Interviewer: We begin with a 77-residue minibinder against an Arm DNA-binding domain-containing protein from the Chryseobacterium group.

The target sequence, possibly a single domain, is: MNKTFNLLFYVKKVKVNSVGEAPIYLRITIDGRISEVSTKRTVQPLKWNSIVQKVSGSSEEIKSLNFILKHLNRKFTEPIMN

The starting binder is: MSKEQEEEIEKLLKEMKEIMDPLFEELFKVSDKILEEKKKGGDKKKIKKLEKEIEKIMDAMEKVMKKYVKKIFKVMQ

Modelled complex:
């Protein structure tokens, strides 16, 4: 049986706060069914690149966030996508 | 799919979310510790130990997701 499993990190713009930041969510889609978990991290939406799922910038905070997003995306997709 | 199957899938998705939520909190709590240590001039052994904690938490998250994906696929059968 071929079943699908996808992950997407995205900025939930409807939740932008008073300082102009919105939370990054993980969308988990299992054969068309969606569950979402907040990463508890916020970013300015303009700094988010949705194509590569990264935050713009070179600070240590941004580097650490991008490392975590990248590794979670890699760990979670490999065995099921095959 | 039956209504009962749909309700079980929704329950499993909620359970997965409830387990993942504190894992994300802990993950970024350890990340913050690494950032604080780097600002202090950074003991490299301490930073590497904290980086291994990050890897363990991400492995736990992977195991949780794989477990619930398998459970949901079984309900769909």

How does it sit?

Designer: Two helices lie across the target's strands and helical surface. On the first, F24 and F28 reach hydrophobic target residues including L26, L65 and I68. On the second, M58, M61, M65 and V69 cover target L72, F76, F5 and I30. All structures and binding effects here are computed, not measured.

Interviewer: That is our baseline. What does L13M/I72W do?

Designer: It is predicted to be neutral. Binder M13 extends along target R33 to S35, and W72 reaches target I28 as well as I30, but binder V69 loses I30. Neither edit is kept.

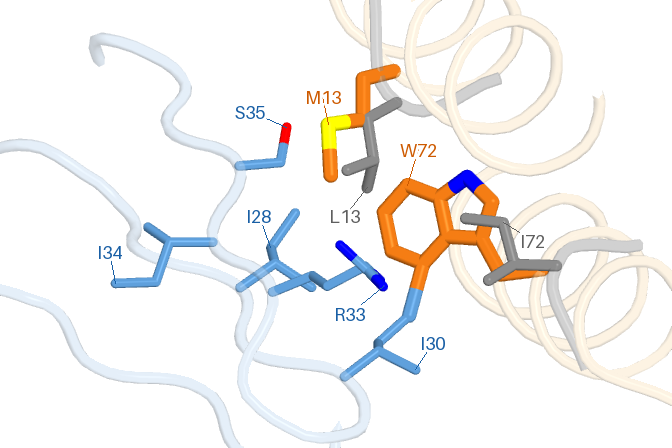
L13M/I72W beside target I28, I30 and R33 to S35, with old side chains gray, new ones orange and target residues blue. The close-ups each come from a single predicted structure, whose polar contacts are dashed; the text follows the consensus of the predictions, so the two can differ.

Interviewer: And M16V/F28W/D59I?

Designer: It ranks about level, so the baseline stays. W28 retains the phenylalanine's packing and hydrogen-bonds to the target's T39 backbone. However, the shorter V16 withdraws from target I28, and I59 cannot form a salt bridge with target K75. Gains and losses may cancel.

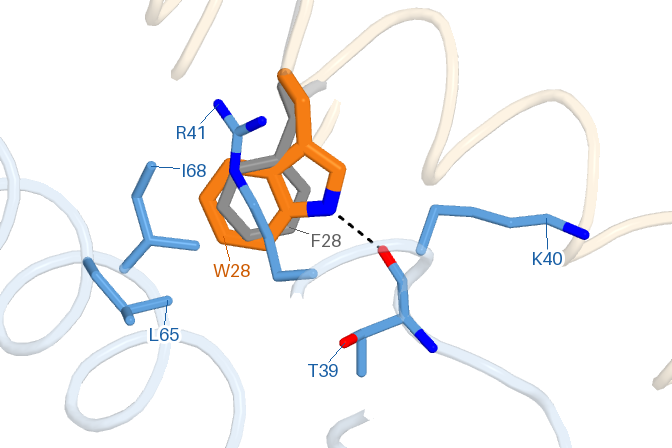
F28W among target T39, R41, L65 and I68.

Interviewer: What about E25Q/K38L/M58Q?

Designer: That is a poorer predicted binder. L38 gives up the salt bridge to target E60, while polar Q58 trades packing against target L72 for a hydrogen bond to the H71 backbone. Either could matter. Position 25 only grazes the target before and after.

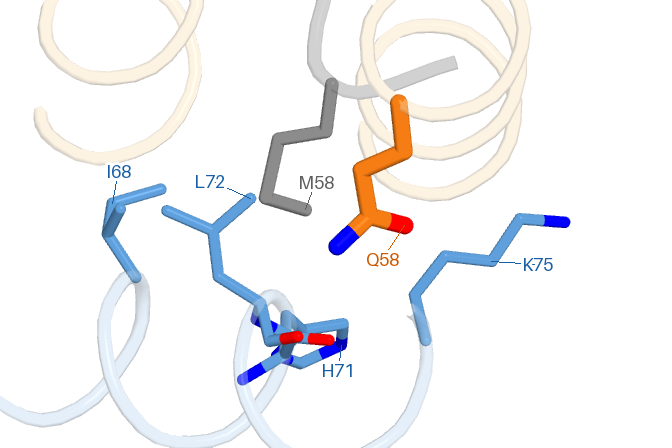
M58Q near target I68, H71, L72 and K75.

Interviewer: How does M20L/D21E fare?

Designer: It ranks higher and becomes the baseline. L20 loses contact with target F76. Where D21 paired with target K40, E21 lies against target V37 and S38 and hydrogen-bonds to the S38 backbone. Binder L13 and K17 also gain hydrogen bonds to that strand. Glutamate's extra methylene plausibly supplies the reach, though this round doesn't separate the edits.

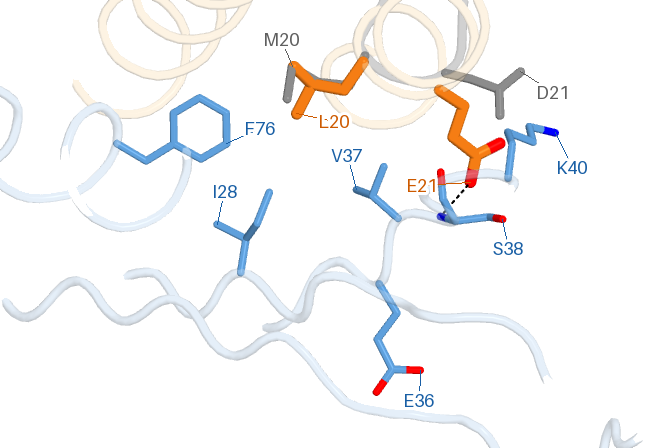
M20L/D21E with target V37, S38, K40 and F76.

Interviewer: What happens with F24D/F28N?

Designer: It is predicted to be strongly deleterious. The rings covered target F9, L26, L65, I68 and L72. With small polar replacements, the binder adopts a different pose, and these positions meet target N2 to F5. The aromatics probably anchor the original arrangement.

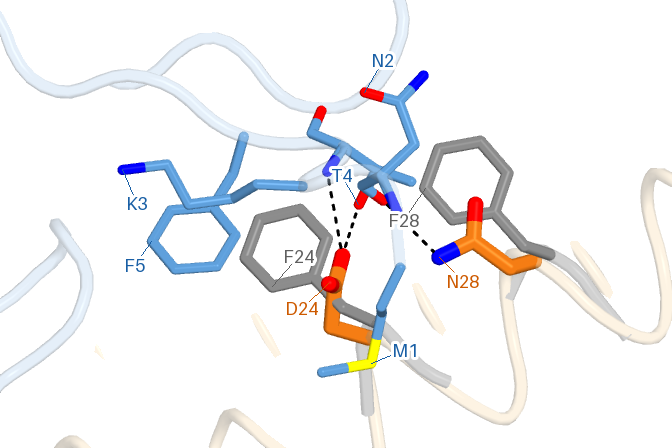
F24D/F28N near target M1 to F5, with the old binder laid onto the new pose.

Interviewer: And M61E/M65G/V69A, on the second helix?

Designer: It ranks far lower. E61 largely leaves target L72 and F76, G65 loses the packing against target F5, I28 and F76, and A69 no longer reaches target I80. Stripping this hydrophobic cover is the likely cost, and glycine may also weaken the helix.

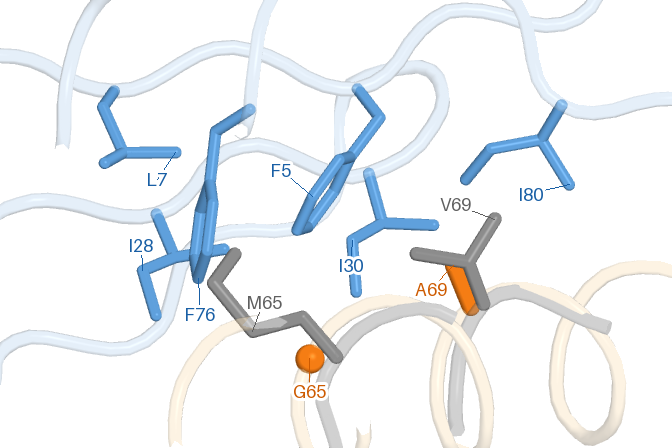
M65G/V69A facing target F5, I28, I30, F76 and I80.

Interviewer: What comes of E21D/V69L/Q77N?

Designer: The result is a poorer predicted binder. L69 keeps the same partners, and N77 gains a hydrogen bond to target K3. D21 returns to target K40, but the hydrogen bonds to target S35, E36 and S38 disappear. That suggests side-chain length matters at 21, beyond charge.

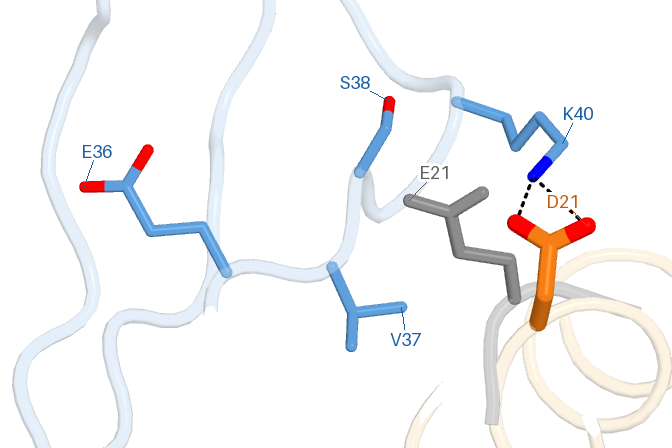
E21D beside target E36, V37, S38 and K40.

Interviewer: How about E7A/S31A/K66A?

Designer: The ranking hardly moves, and the baseline stands. Binder E7 had no stable partner. A31 loses the hydrogen bond to target S64, and A66 the contact with target P79, so those interactions look dispensable.

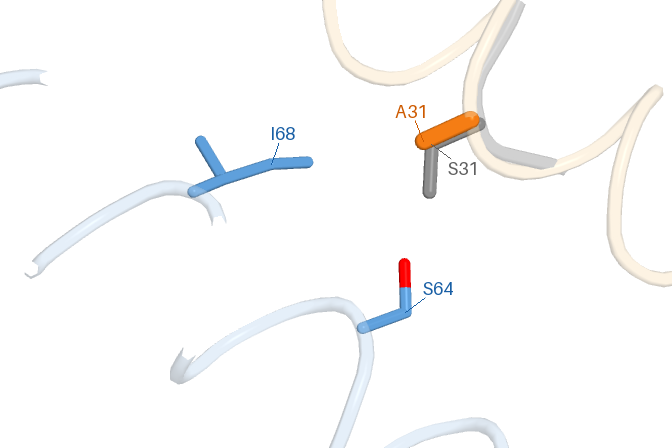
S31A opposite target S64 and I68.

Interviewer: And E21P/E62D?

Designer: This pair is predicted to be deleterious. P21 touches target V37 but cannot hydrogen-bond to S38 as glutamate did, and the neighbouring strand bonds go too. Proline may also distort the helix. The shorter D62 loses target P79.

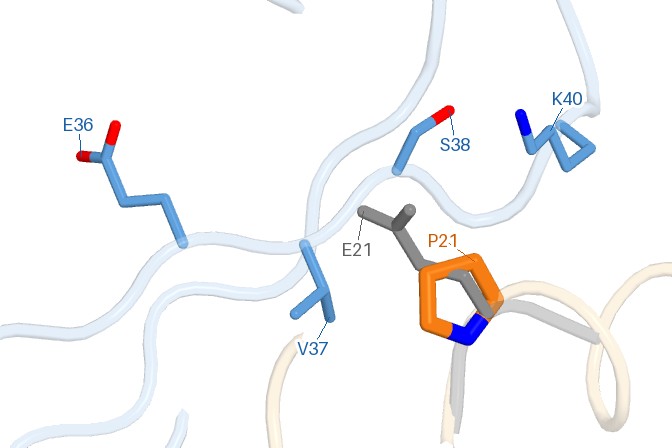
E21P alongside target E36, V37, S38 and K40.

Interviewer: What does E21Y/F24H/K66I give?

Designer: A much poorer predicted binder. No reliable placement emerges, so there are no new contacts to interpret. Losing both E21's strand bond and F24's hydrophobic ring is a plausible cause.

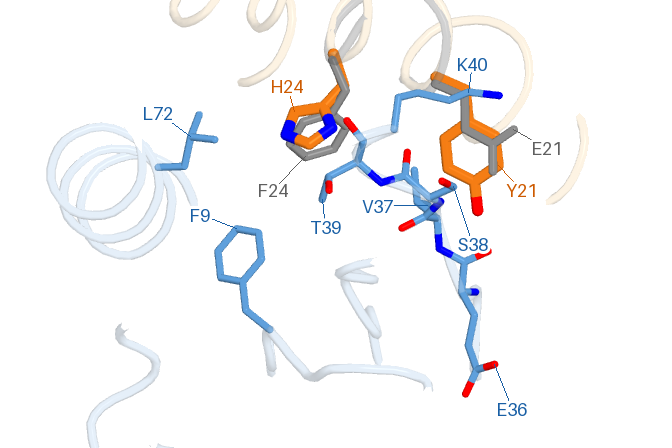
E21Y/F24H laid onto the earlier design's pose, near target F9, E36 to K40 and L72.

Interviewer: Where does E62I/M65F land?

Designer: About level with the baseline, which stays. I62 still meets target K75 and F76. F65 keeps the methionine's partners and adds target L7, although salt bridges to target K75 are lost elsewhere. Position 65 seems to accept another large hydrophobe.

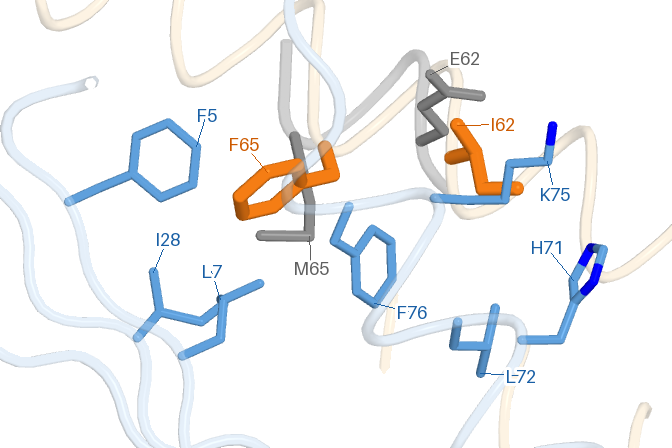
E62I/M65F against target F5, L7, I28, K75 and F76.

Interviewer: And L35S/F73W?

Designer: It is predicted to be neutral and isn't carried forward. S35 still touches target E60 and E61, but binder K38 loses its salt bridge there. W73 adds contact with target I80 and a hydrogen bond to target D31, with no net gain for the pair.

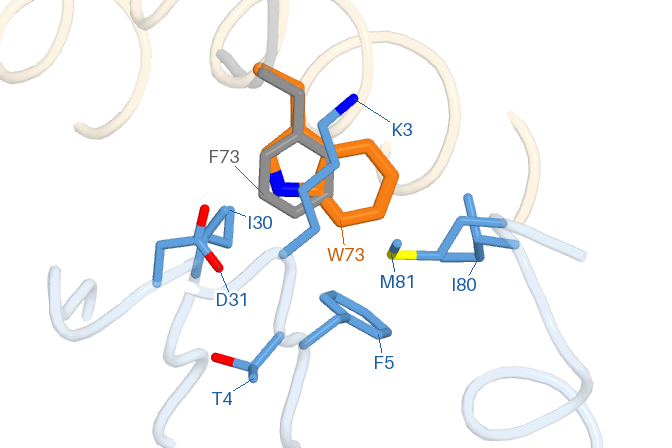
F73W among target K3, I30, D31 and I80.

Interviewer: What about E6W/E21K/F28Y?

Designer: It ranks much lower. W6 replaces the salt bridge to target R33 with packing. K21 loses the bond to target S38 and puts positive charge near target K40. Y28 keeps target R41 but leaves L65 and I68. Any of these could contribute.

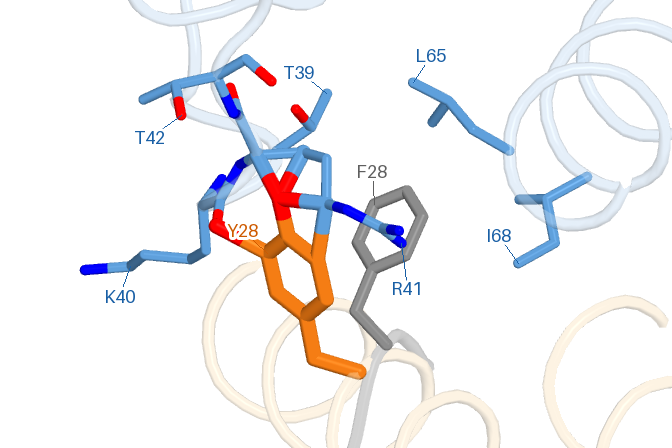
F28Y with target T39 to T42, L65 and I68.

Interviewer: How does M1L/E62G/F73W do?

Designer: It is predicted to be beneficial, and all three edits enter the baseline. Position 1 still only brushes target R33, G62 mostly withdraws from target K75 and F76, and W73 adds target I80. Elsewhere, binder F24 gains target F76 and binder L27 gains target L72. The helices may settle differently, but the contacts don't identify a cause, and W73 also appeared in a neutral round.

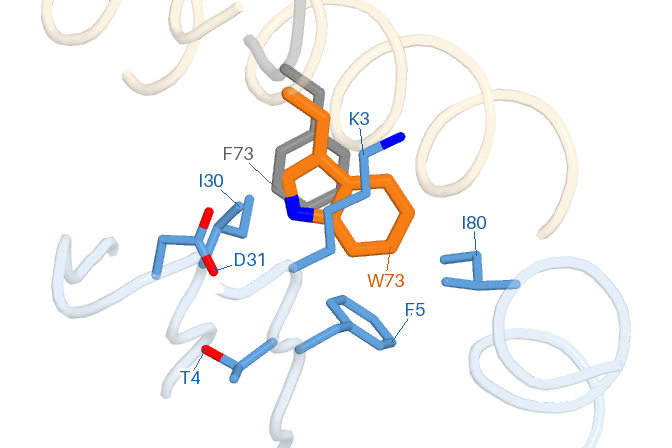
F73W beside target K3, F5, I30 and I80.

Interviewer: From there, E21F/M61Y?

Designer: That makes a far poorer predicted binder. F21 rests against target V37 and K40 without the S38 hydrogen bond or the K40 salt bridge that E21 makes in this baseline. Y61 adds target L26, but binder F24 loses target F9 and F76, perhaps through crowding.

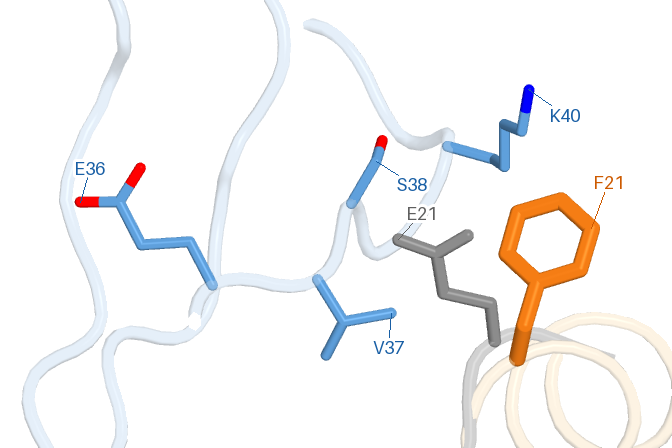
E21F next to target E36, V37, S38 and K40.

Interviewer: And E55F/M58K?

Designer: The prediction is strongly deleterious. F55 forfeits the salt bridge to target K75 and finds no lasting partner. K58 keeps target H71 and L72 but loses I68 and K75. Removing an acid and adding a lysine near target K75 probably suits this patch poorly.

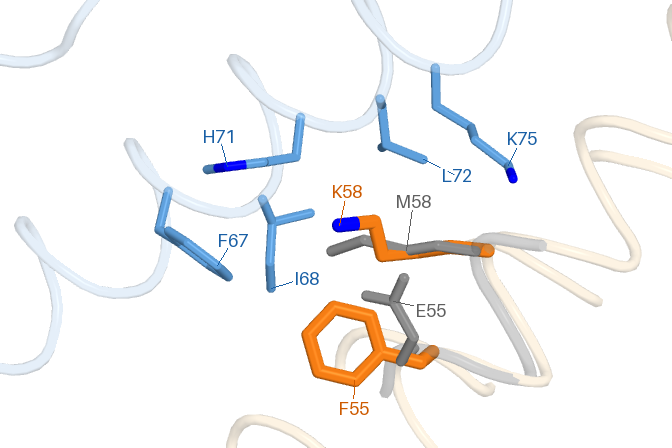
E55F/M58K facing target I68, H71, L72 and K75.

Interviewer: What follows from I9L/E21M/L35M?

Designer: It ranks lower. L9 slips away from target R33, while M35 keeps the same partners. M21 reaches target V37 and K40 but lacks glutamate's hydrogen bond and salt bridge, suggesting that length alone is insufficient.

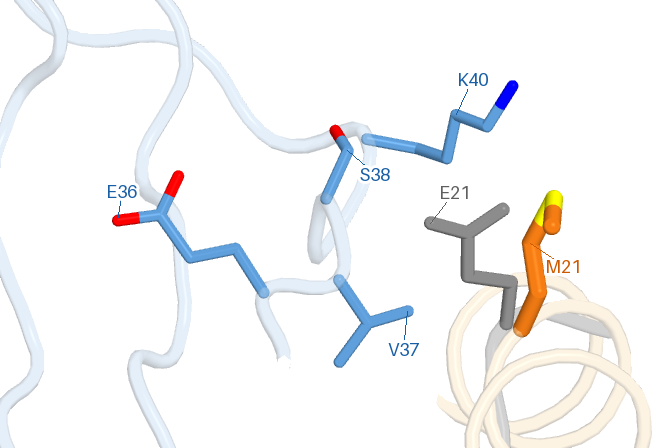
E21M near target E36, V37, S38 and K40.

Interviewer: And L1M/M58F/W73F?

Designer: It is predicted to be neutral, leaving the baseline in place. F58 keeps the methionine's contacts and adds target F67, F73 gives up target I80, and position 1 remains marginal. An aromatic appears acceptable at 58.

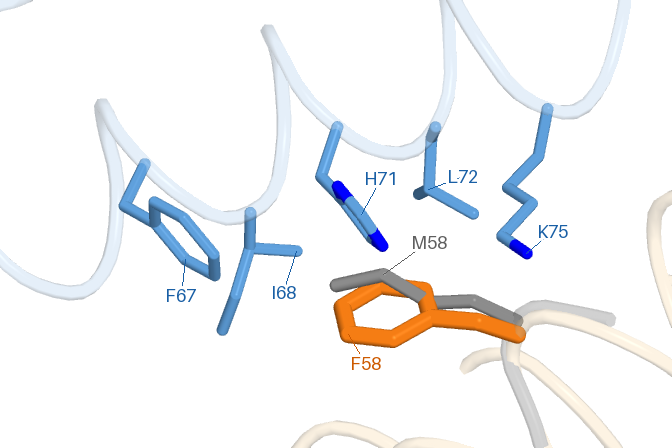
M58F among target F67, I68, H71, L72 and K75.

Interviewer: Which design is best overall?

Designer: The one carrying M1L/M20L/D21E/E62G/F73W. It ranks far higher than the start, and its interface is predicted with confidence.

Its sequence is: LSKEQEEEIEKLLKEMKEILEPLFEELFKVSDKILEEKKKGGDKKKIKKLEKEIEKIMDAMGKVMKKYVKKIWKVMQ

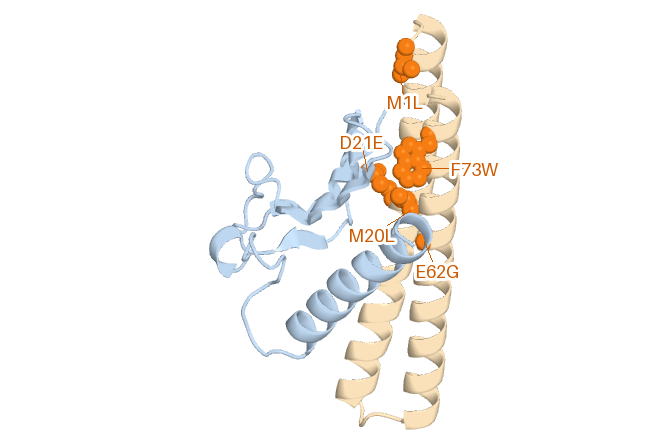
The final complex, with the target pale blue, the binder pale orange and side chains that differ from the start as orange spheres.

Interviewer: So what does this target want from a binder?

Designer: The edits came in groups, so individual roles are inferred. The predictions favor a hydrophobic face, with phenylalanines at binder 24 and 28 covering target F9, L26, L65, I68 and L72. On the second helix they favor methionine at 61, methionine or phenylalanine at 58 and 65, and nonpolar side chains such as V69 and W73 over target I30 and I80.

Beside that face they favor glutamate at 21, which has both the length and the carboxylate to engage the target's S38 backbone and K40. Every variant replacing it ranks lower. Acids facing target K75 fit well, though those salt bridges can be lost in a neutral round, and binder 31, 35 and 66 look tolerant.

The predictions disfavor small, polar or charged replacements in the hydrophobic face. Extra bulk is often tolerated there, but more contact alone doesn't reliably make a better predicted binder.